# Mutational analysis of a minibinder against an XRE family regulator

The target was an XRE family transcriptional regulator from Clostridia.

Target sequence: MTIATIKLNLKAFQNLTNGLKDSDIAKRMGISTVQLWRVRLPDNDPRHNDPGVDFVAGLLAAFPGVKFEDVFFLDGPLRQRKRDSSGTEVSQVAEA

Starting binder: SDEEELRRELERQIDEAAREARREVRGGPDRETPESMIRFARRILEEVDDREELIAVADVIIQILIAVRVILRRLRRRRSQ

Predicted complex (target, then binder):
Amino acid sequence: MTIATIKLNLKAFQNLTNGLKDSDIAKRMGISTVQLWRVRLPDNDPRHNDPGVDFVAGLLAAFPGVKFEDVFFLDGPLRQRKRDSSGTEVSQVAEA
Amino acid sequence: SDEEELRRELERQIDEAAREARREVRGGPDRETPESMIRFARRILEEVDDREELIAVADVIIQILIAVRVILRRLRRRRSQ
Repeated sequence: MTIATIKLNLKAFQNLTNGLKDSDIAKRMGISTVQLWRVRLPDNDPRHNDPGVDFVAGLLAAFPGVKFEDVFFLDGPLRQRKRDSSGTEVSQVAEA
Repeated sequence: SDEEELRRELERQIDEAAREARREVRGGPDRETPESMIRFARRILEEVDDREELIAVADVIIQILIAVRVILRRLRRRRSQ
């Protein structure tokens, strides 16, 4: 059984913050540069942190008009599976 | 059941966050961010089909609502300056 976790969409974040230095990004978000660095590490790096509440709030407050789902996603057996799947509604047209 | 109680509690927390956002922010762009986050949390809850999925998302929903409170606190500070 998997607990859902919040993950950063790194490509979307890089696009959003293009041209900004890490120190400027961290200051604007109200987080440390270490926390900014750790969240962007690969998930399997032991120094990685998932985005926490302060990261999420900081990002969305610093960039008005950005939605949660524009820059974050949930990891686990949930939203993407349900939307992509629609599995039981795959019609059986091949048999006709 | 445990599932119905958890769902009801999450709904209560979402509704409380919505009431707080309406109280703390009069409208316009400053309210869009917390309201979009609350809508997203509500949508997660509405799309959950079974107990295992509900348990899987419960902590994330709470984290989103806590982030809303942080954002509202930051907006309040700006208004006071």

All structures and mutation effects were computed predictions, not measurements.

## 1. I55->R

Binder I55, in helix 3, only grazed target I3. Predicted binding of the mutant was on par with the starting design, which remained the baseline. Arginine made the same marginal contact, suggesting that little depended on it.

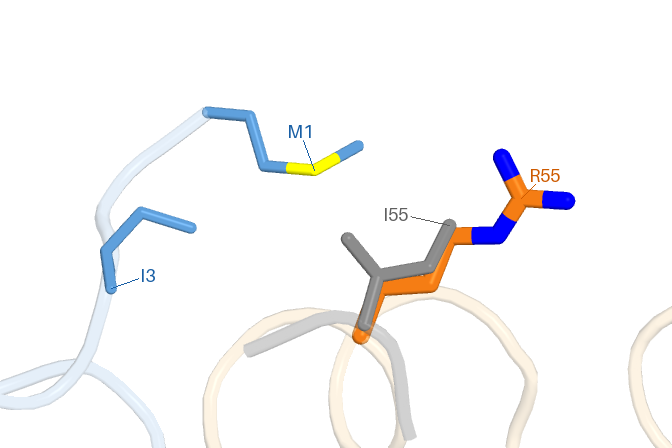
I55->R near target M1 and I3, with the old side chain gray, the new one orange and target residues blue. Only one of the repeated predictions is pictured each time, with dashes for its possible hydrogen bonds; the text goes by what most predictions agree on, which may be fewer bonds.

## 2. V57->I + A67->L + R78->P

In helix 3, binder V57 rested on target L78 and binder A67 on target V56 and A57, while binder R78 had no stable partner. The combination greatly worsened predicted binding and was discarded. No reliable pose emerged. Leucine may have overfilled a tight site, or proline disrupted the helix, but no mutation was isolated.

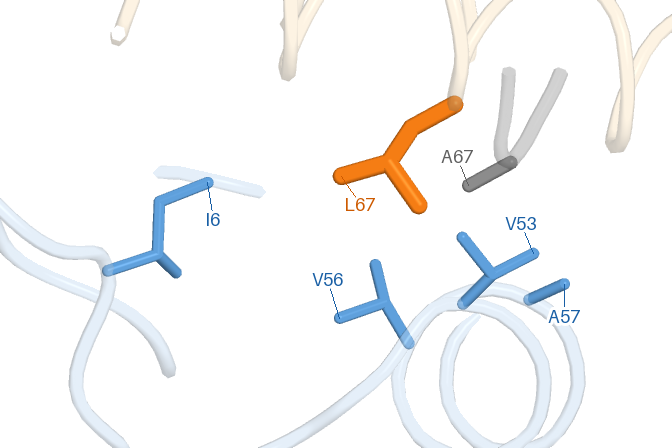
A67->L near target I6, V53, V56 and A57.

## 3. I44->E

Binder I44, in helix 2, lay against target L74. The mutant was predicted to bind about as well as the baseline and was not kept. Glutamate preserved that contact. A new salt bridge from binder R43 to target E69 may have offset a lost backbone hydrogen bond between binder A56 and target A4.

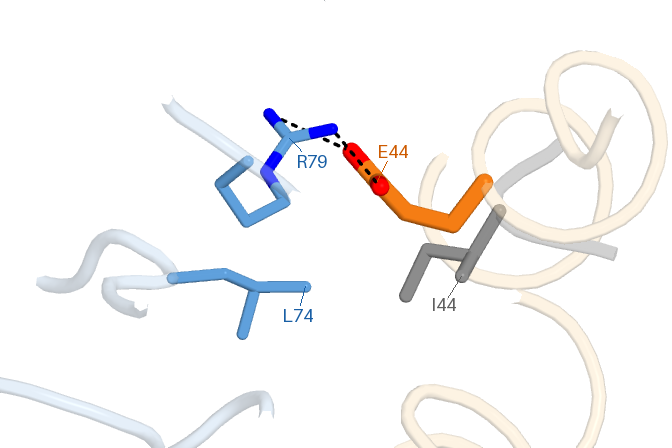
I44->E near target L74 and R79.

## 4. R74->I

Binder R74, in helix 3, hydrogen-bonded to the backbone of target M29. Placed in the baseline, the mutation shifted predicted binding favorably and was carried forward. Isoleucine settled against target A61, suggesting that this helical surface suited nonpolar packing better than a flexible, charged side chain.

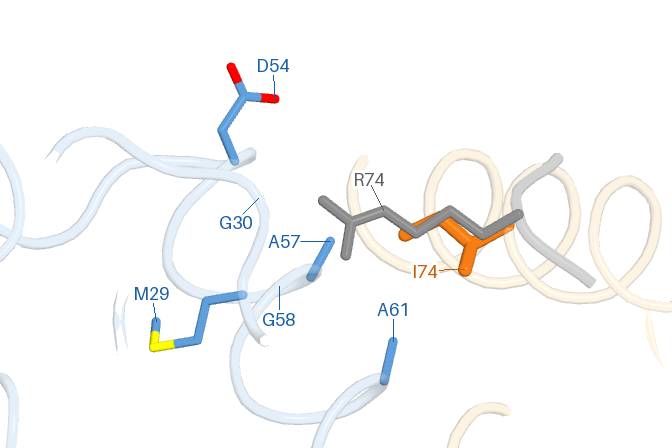
R74->I near target M29, D54, A57 and A61.

## 5. D30->E

Binder D30, in helix 2, brushed target P64. Taken alone, the mutant was expected to bind about as tightly as the baseline, which stood. Glutamate found no lasting partner, consistent with a peripheral position.

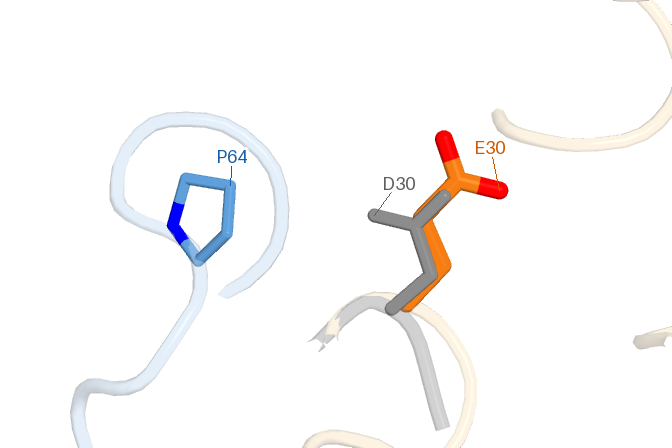
D30->E near target P64.

## 6. D30->W + E53->W

Binder D30 and E53 (helix 3) lightly touched target P64 and L78, respectively. Predicted binding strength shrank, and the pair was rejected. Binder W30 contacted target A61 and P64, and binder W53 covered target P77, L78 and R79. These added contacts did not explain the decline, though bulky rings may have fitted the interface edges poorly.

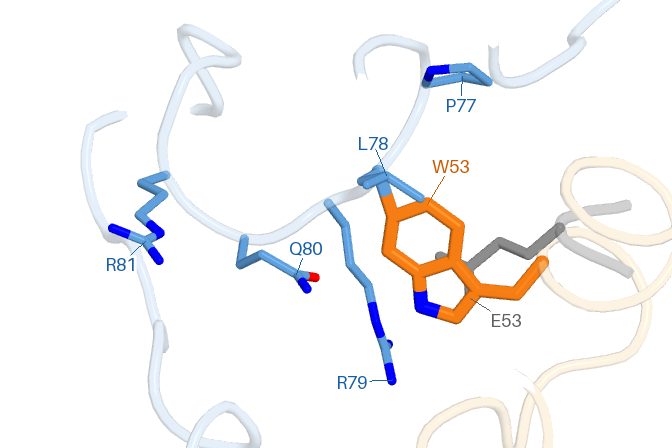
E53->W near target P77, L78, R79 and R81.

## 7. D49->E + V70->I

Binder loop residue D49 formed a salt bridge with target R81, and binder V70, in helix 3, met target A57. Modelled binding was stronger than that of the baseline, and both mutations were adopted. Glutamate kept the bridge and added packing against target R81, while isoleucine spanned target V53 and A57. Either longer side chain could have helped by filling more space.

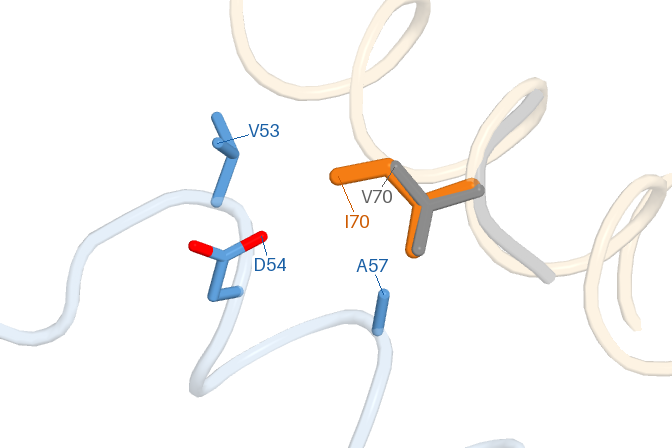
V70->I near target V53, D54 and A57.

## 8. L75->Q

Binder L75, in helix 3, had no persistent target contact. The mutation left predicted binding essentially alone and was set aside. Glutamine also made none, which probably explained the tolerance.

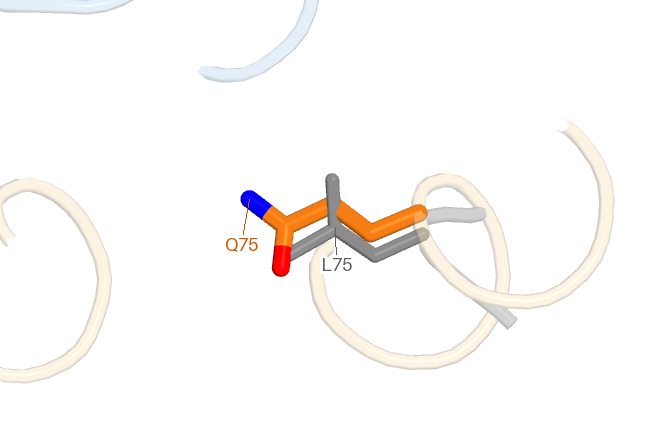
L75->Q, with no target residue close enough to draw.

## 9. E53->Q

In this baseline, binder E53 formed a salt bridge with target R81. The mutant bound about equally well in the prediction and was not retained. Glutamine leaned on target L78, and binder E49 also lost its hold on target R81. These charge pairs therefore appeared dispensable.

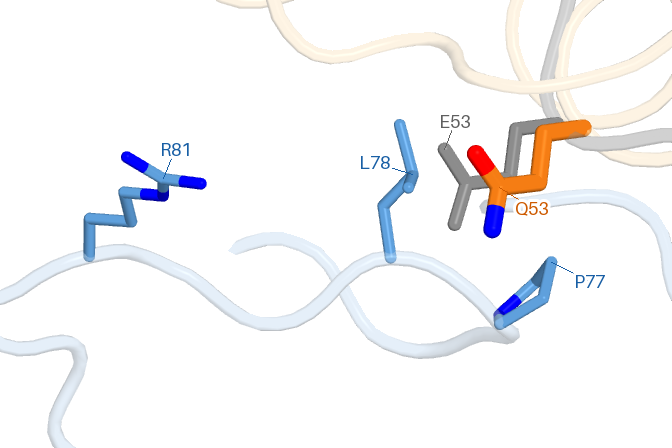
E53->Q near target P77, L78 and R81.

## 10. F40->L + I55->P + I70->R

Binder F40, in helix 2, contacted target F68, E69 and L74. Binder I55 now met target M1, and binder I70 covered target V53 and A57. The mutations shifted predicted binding very unfavorably and were discarded.

Leucine retained only target F68, and proline had no stable contact. Arginine stayed on target A57 and formed a salt bridge with target D54. Binder I71 gained target L60, but binder E49 lost target R81, and binder A56 lost its backbone bond to target A4. Proline plausibly distorted the helix beside that bond, although placing a charge on a nonpolar patch may also have contributed.

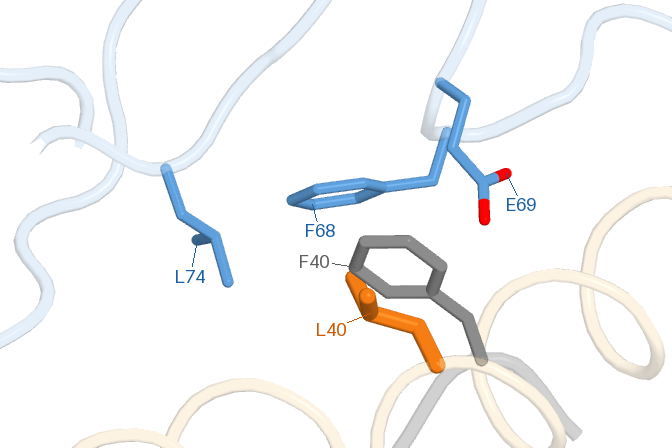
F40->L near target F68, E69 and L74.

## 11. F40->V + I66->T

Binder F40 lay across target F68, E69 and L74, and binder I66, in helix 3, touched target V53. The mutant was expected to bind about as tightly as the baseline and was not adopted. Valine kept only target F68, and threonine still met target V53. An aromatic ring thus seemed unnecessary at position 40, making F40->L a less likely cause of the preceding loss.

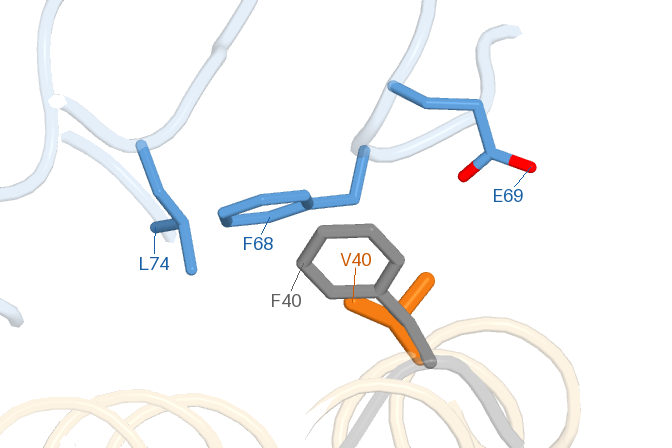
F40->V near target F68, E69 and L74.

## 12. E49->D

Binder E49 lay against target R81 in a salt bridge. Predicted binding strength persisted after the reversion, and the baseline kept glutamate. Aspartate scarcely reached the arginine, implying that V70->I had supplied the gain in mutant 7.

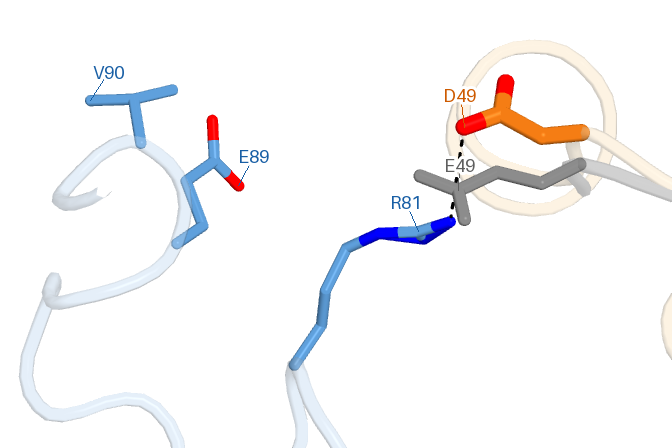
E49->D near target R81, E89 and V90.

## 13. E49->K

This mutation reversed the charge of binder E49, a partner of target R81. Computed binding was on par with the baseline, which was unchanged. Lysine lay against the arginine despite their like charges, perhaps because solvent screened the repulsion.

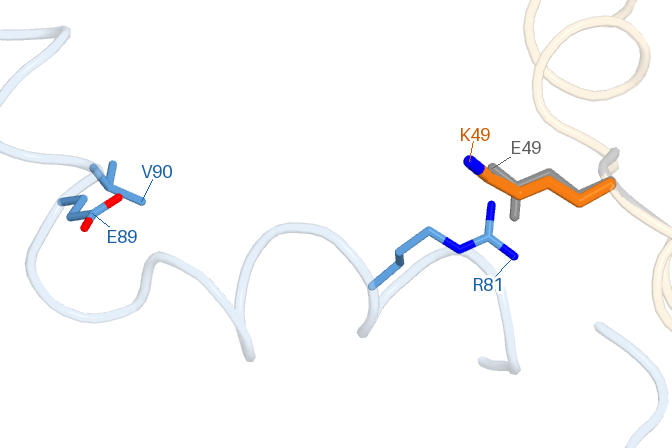
E49->K near target R81, E89 and V90.

## 14. Q63->N

Binder Q63, in helix 3, rested against target V53. The mutation had little effect on predicted binding and was not kept. The shorter amide reached the same residue, apparently preserving the useful contact.

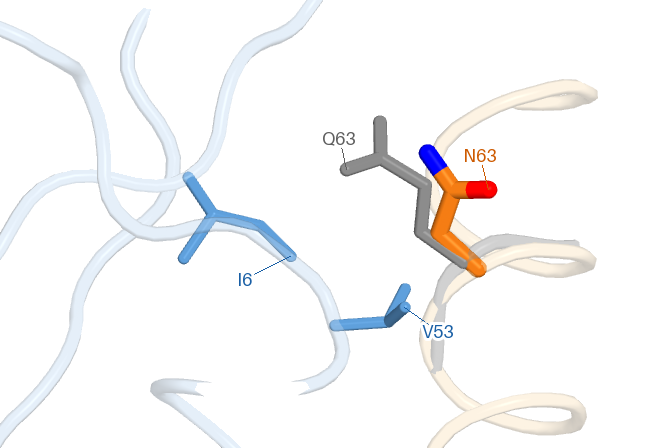
Q63->N near target I6 and V53.

## 15. E47->W + I70->V

Binder E47, in helix 2, skimmed target L78, R81 and K82, while binder I70 contacted target V53 and A57. The mutant was predicted to bind worse and was rejected.

Tryptophan lay against target L78 and K82, and valine lost target V53. Binder E32, S36 and I71 gained contacts with target K67, F68 and L60, respectively, while binder F40 lost target E69. Reduced packing at position 70 fitted the results for mutants 7 and 12, though a cost from tryptophan could not be excluded.

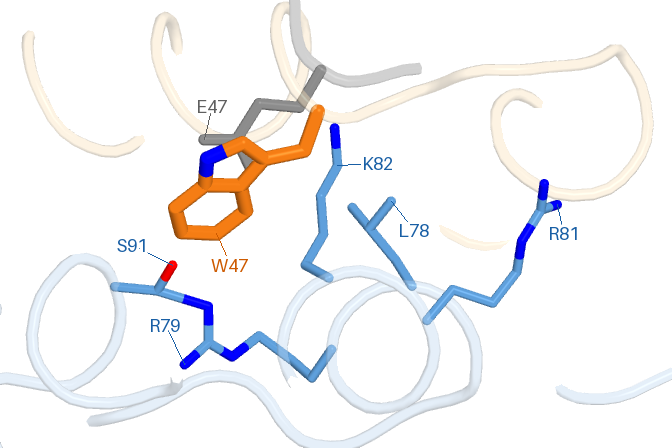
E47->W near target L78, R81 and K82.

## 16. E47->L + D59->I

Binder E47 had only glancing contacts with target L78, R81 and K82, and binder D59, in helix 3, had no regular partner. The pair left predicted binding where it was and was not carried forward. Leucine met target V90 and made a backbone hydrogen bond to target R81, while isoleucine grazed target I3. Extra nonpolar surface here seemed to offer little.

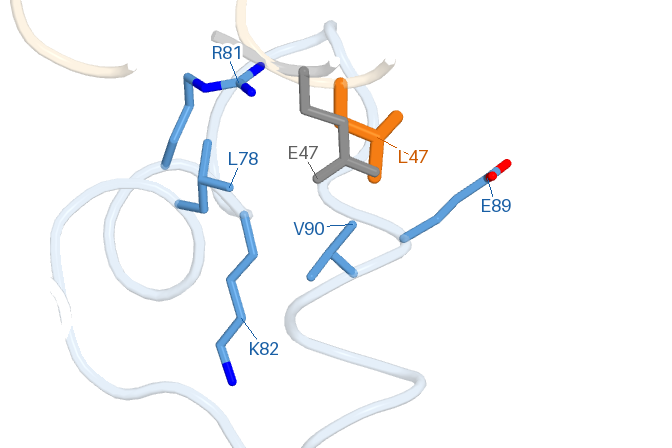
E47->L near target L78, R81, K82 and V90.

## 17. F40->L + R43->T + V60->E

In helix 2, binder F40 contacted target F68, E69 and L74, and binder R43 brushed target E69. Binder V60, in helix 3, nestled among target A4, T5, I6 and L74. The mutant was expected to bind far less tightly and was discarded. It could not be placed reliably on the target. Because position 40 had tolerated valine and binder R43 was marginal, burial of charge at position 60 was the likeliest cause, though it was not tested alone.

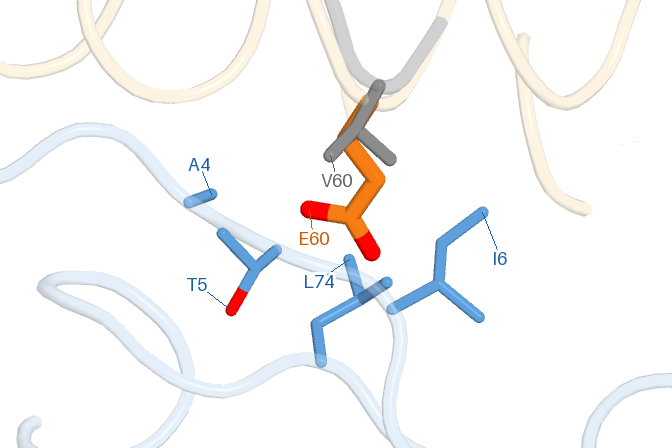
V60->E laid onto the earlier design's pose, near target A4, T5, I6 and L74.

## 18. R31->E + V68->L + I71->L

Binder R31 (helix 2) and V68 (helix 3) lacked stable target contacts, while binder I71 (helix 3) touched target A57. Predicted binding strength grew, and all three mutations were kept.

Binder L71 now lay against target L60 and A61, while the other two positions remained without partners. Binder E32 gained target K67, and binder T33 and S36 hydrogen-bonded to the backbones of target V66 and F68, respectively. Binder V60 lost target A4. Leucine's different branching may have suited the target helix better, but indirect effects of the other mutations remained possible.

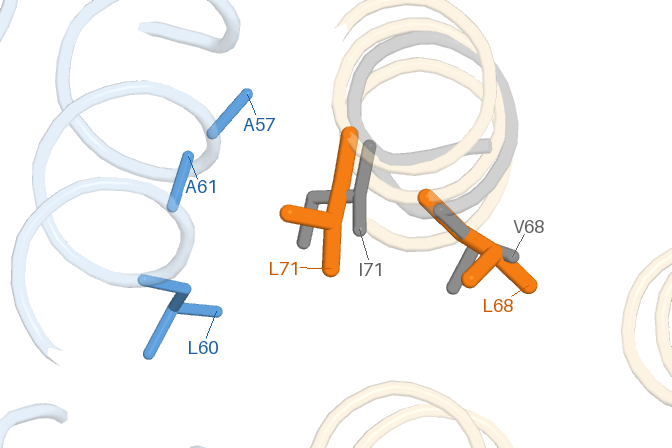
I71->L and V68->L, shown with target A57, L60 and A61.

## Final design and interface preferences

Mutant 18 was the best design, carrying R31->E + D49->E + V68->L + V70->I + I71->L + R74->I. Its interface was confidently modelled, and its predicted binding was far better than that of the start.

Final binder: SDEEELRRELERQIDEAAREARREVRGGPDEETPESMIRFARRILEEVEDREELIAVADVIIQILIALRILLRILRRRRSQ

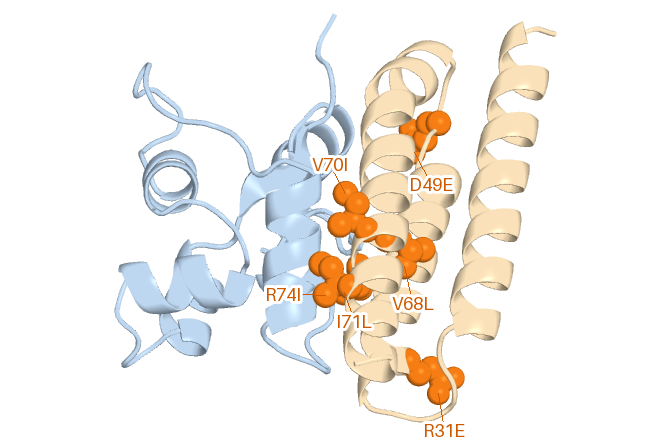
The final complex, with the target pale blue, the binder pale orange and side chains that differ from the start as orange spheres.

The predictions favored aliphatic side chains on binder helix 3 facing target V53, A57, L60 and A61. Isoleucine at binder positions 70 and 74 had the clearest support, while leucine at 71 was supported only in combination. They also favored keeping a nonpolar valine at 60 and a small alanine at 67, although both inferences came from combined mutations.

Binder T33, S36, M37 and F40 formed a second contact surface around target L60 and F68, mixing nonpolar packing with hydrogen bonds to the target backbone. Position 40 accepted a smaller nonpolar residue, and salt bridges from binder positions 49 and 53 to target R81 appeared optional.

The predictions disfavored combinations that put proline in helix 3, charge at binder position 60 or 70, extra bulk at 67, or tryptophan at the interface edges. Overall, they favored a close nonpolar fit along the target helix over added peripheral contact.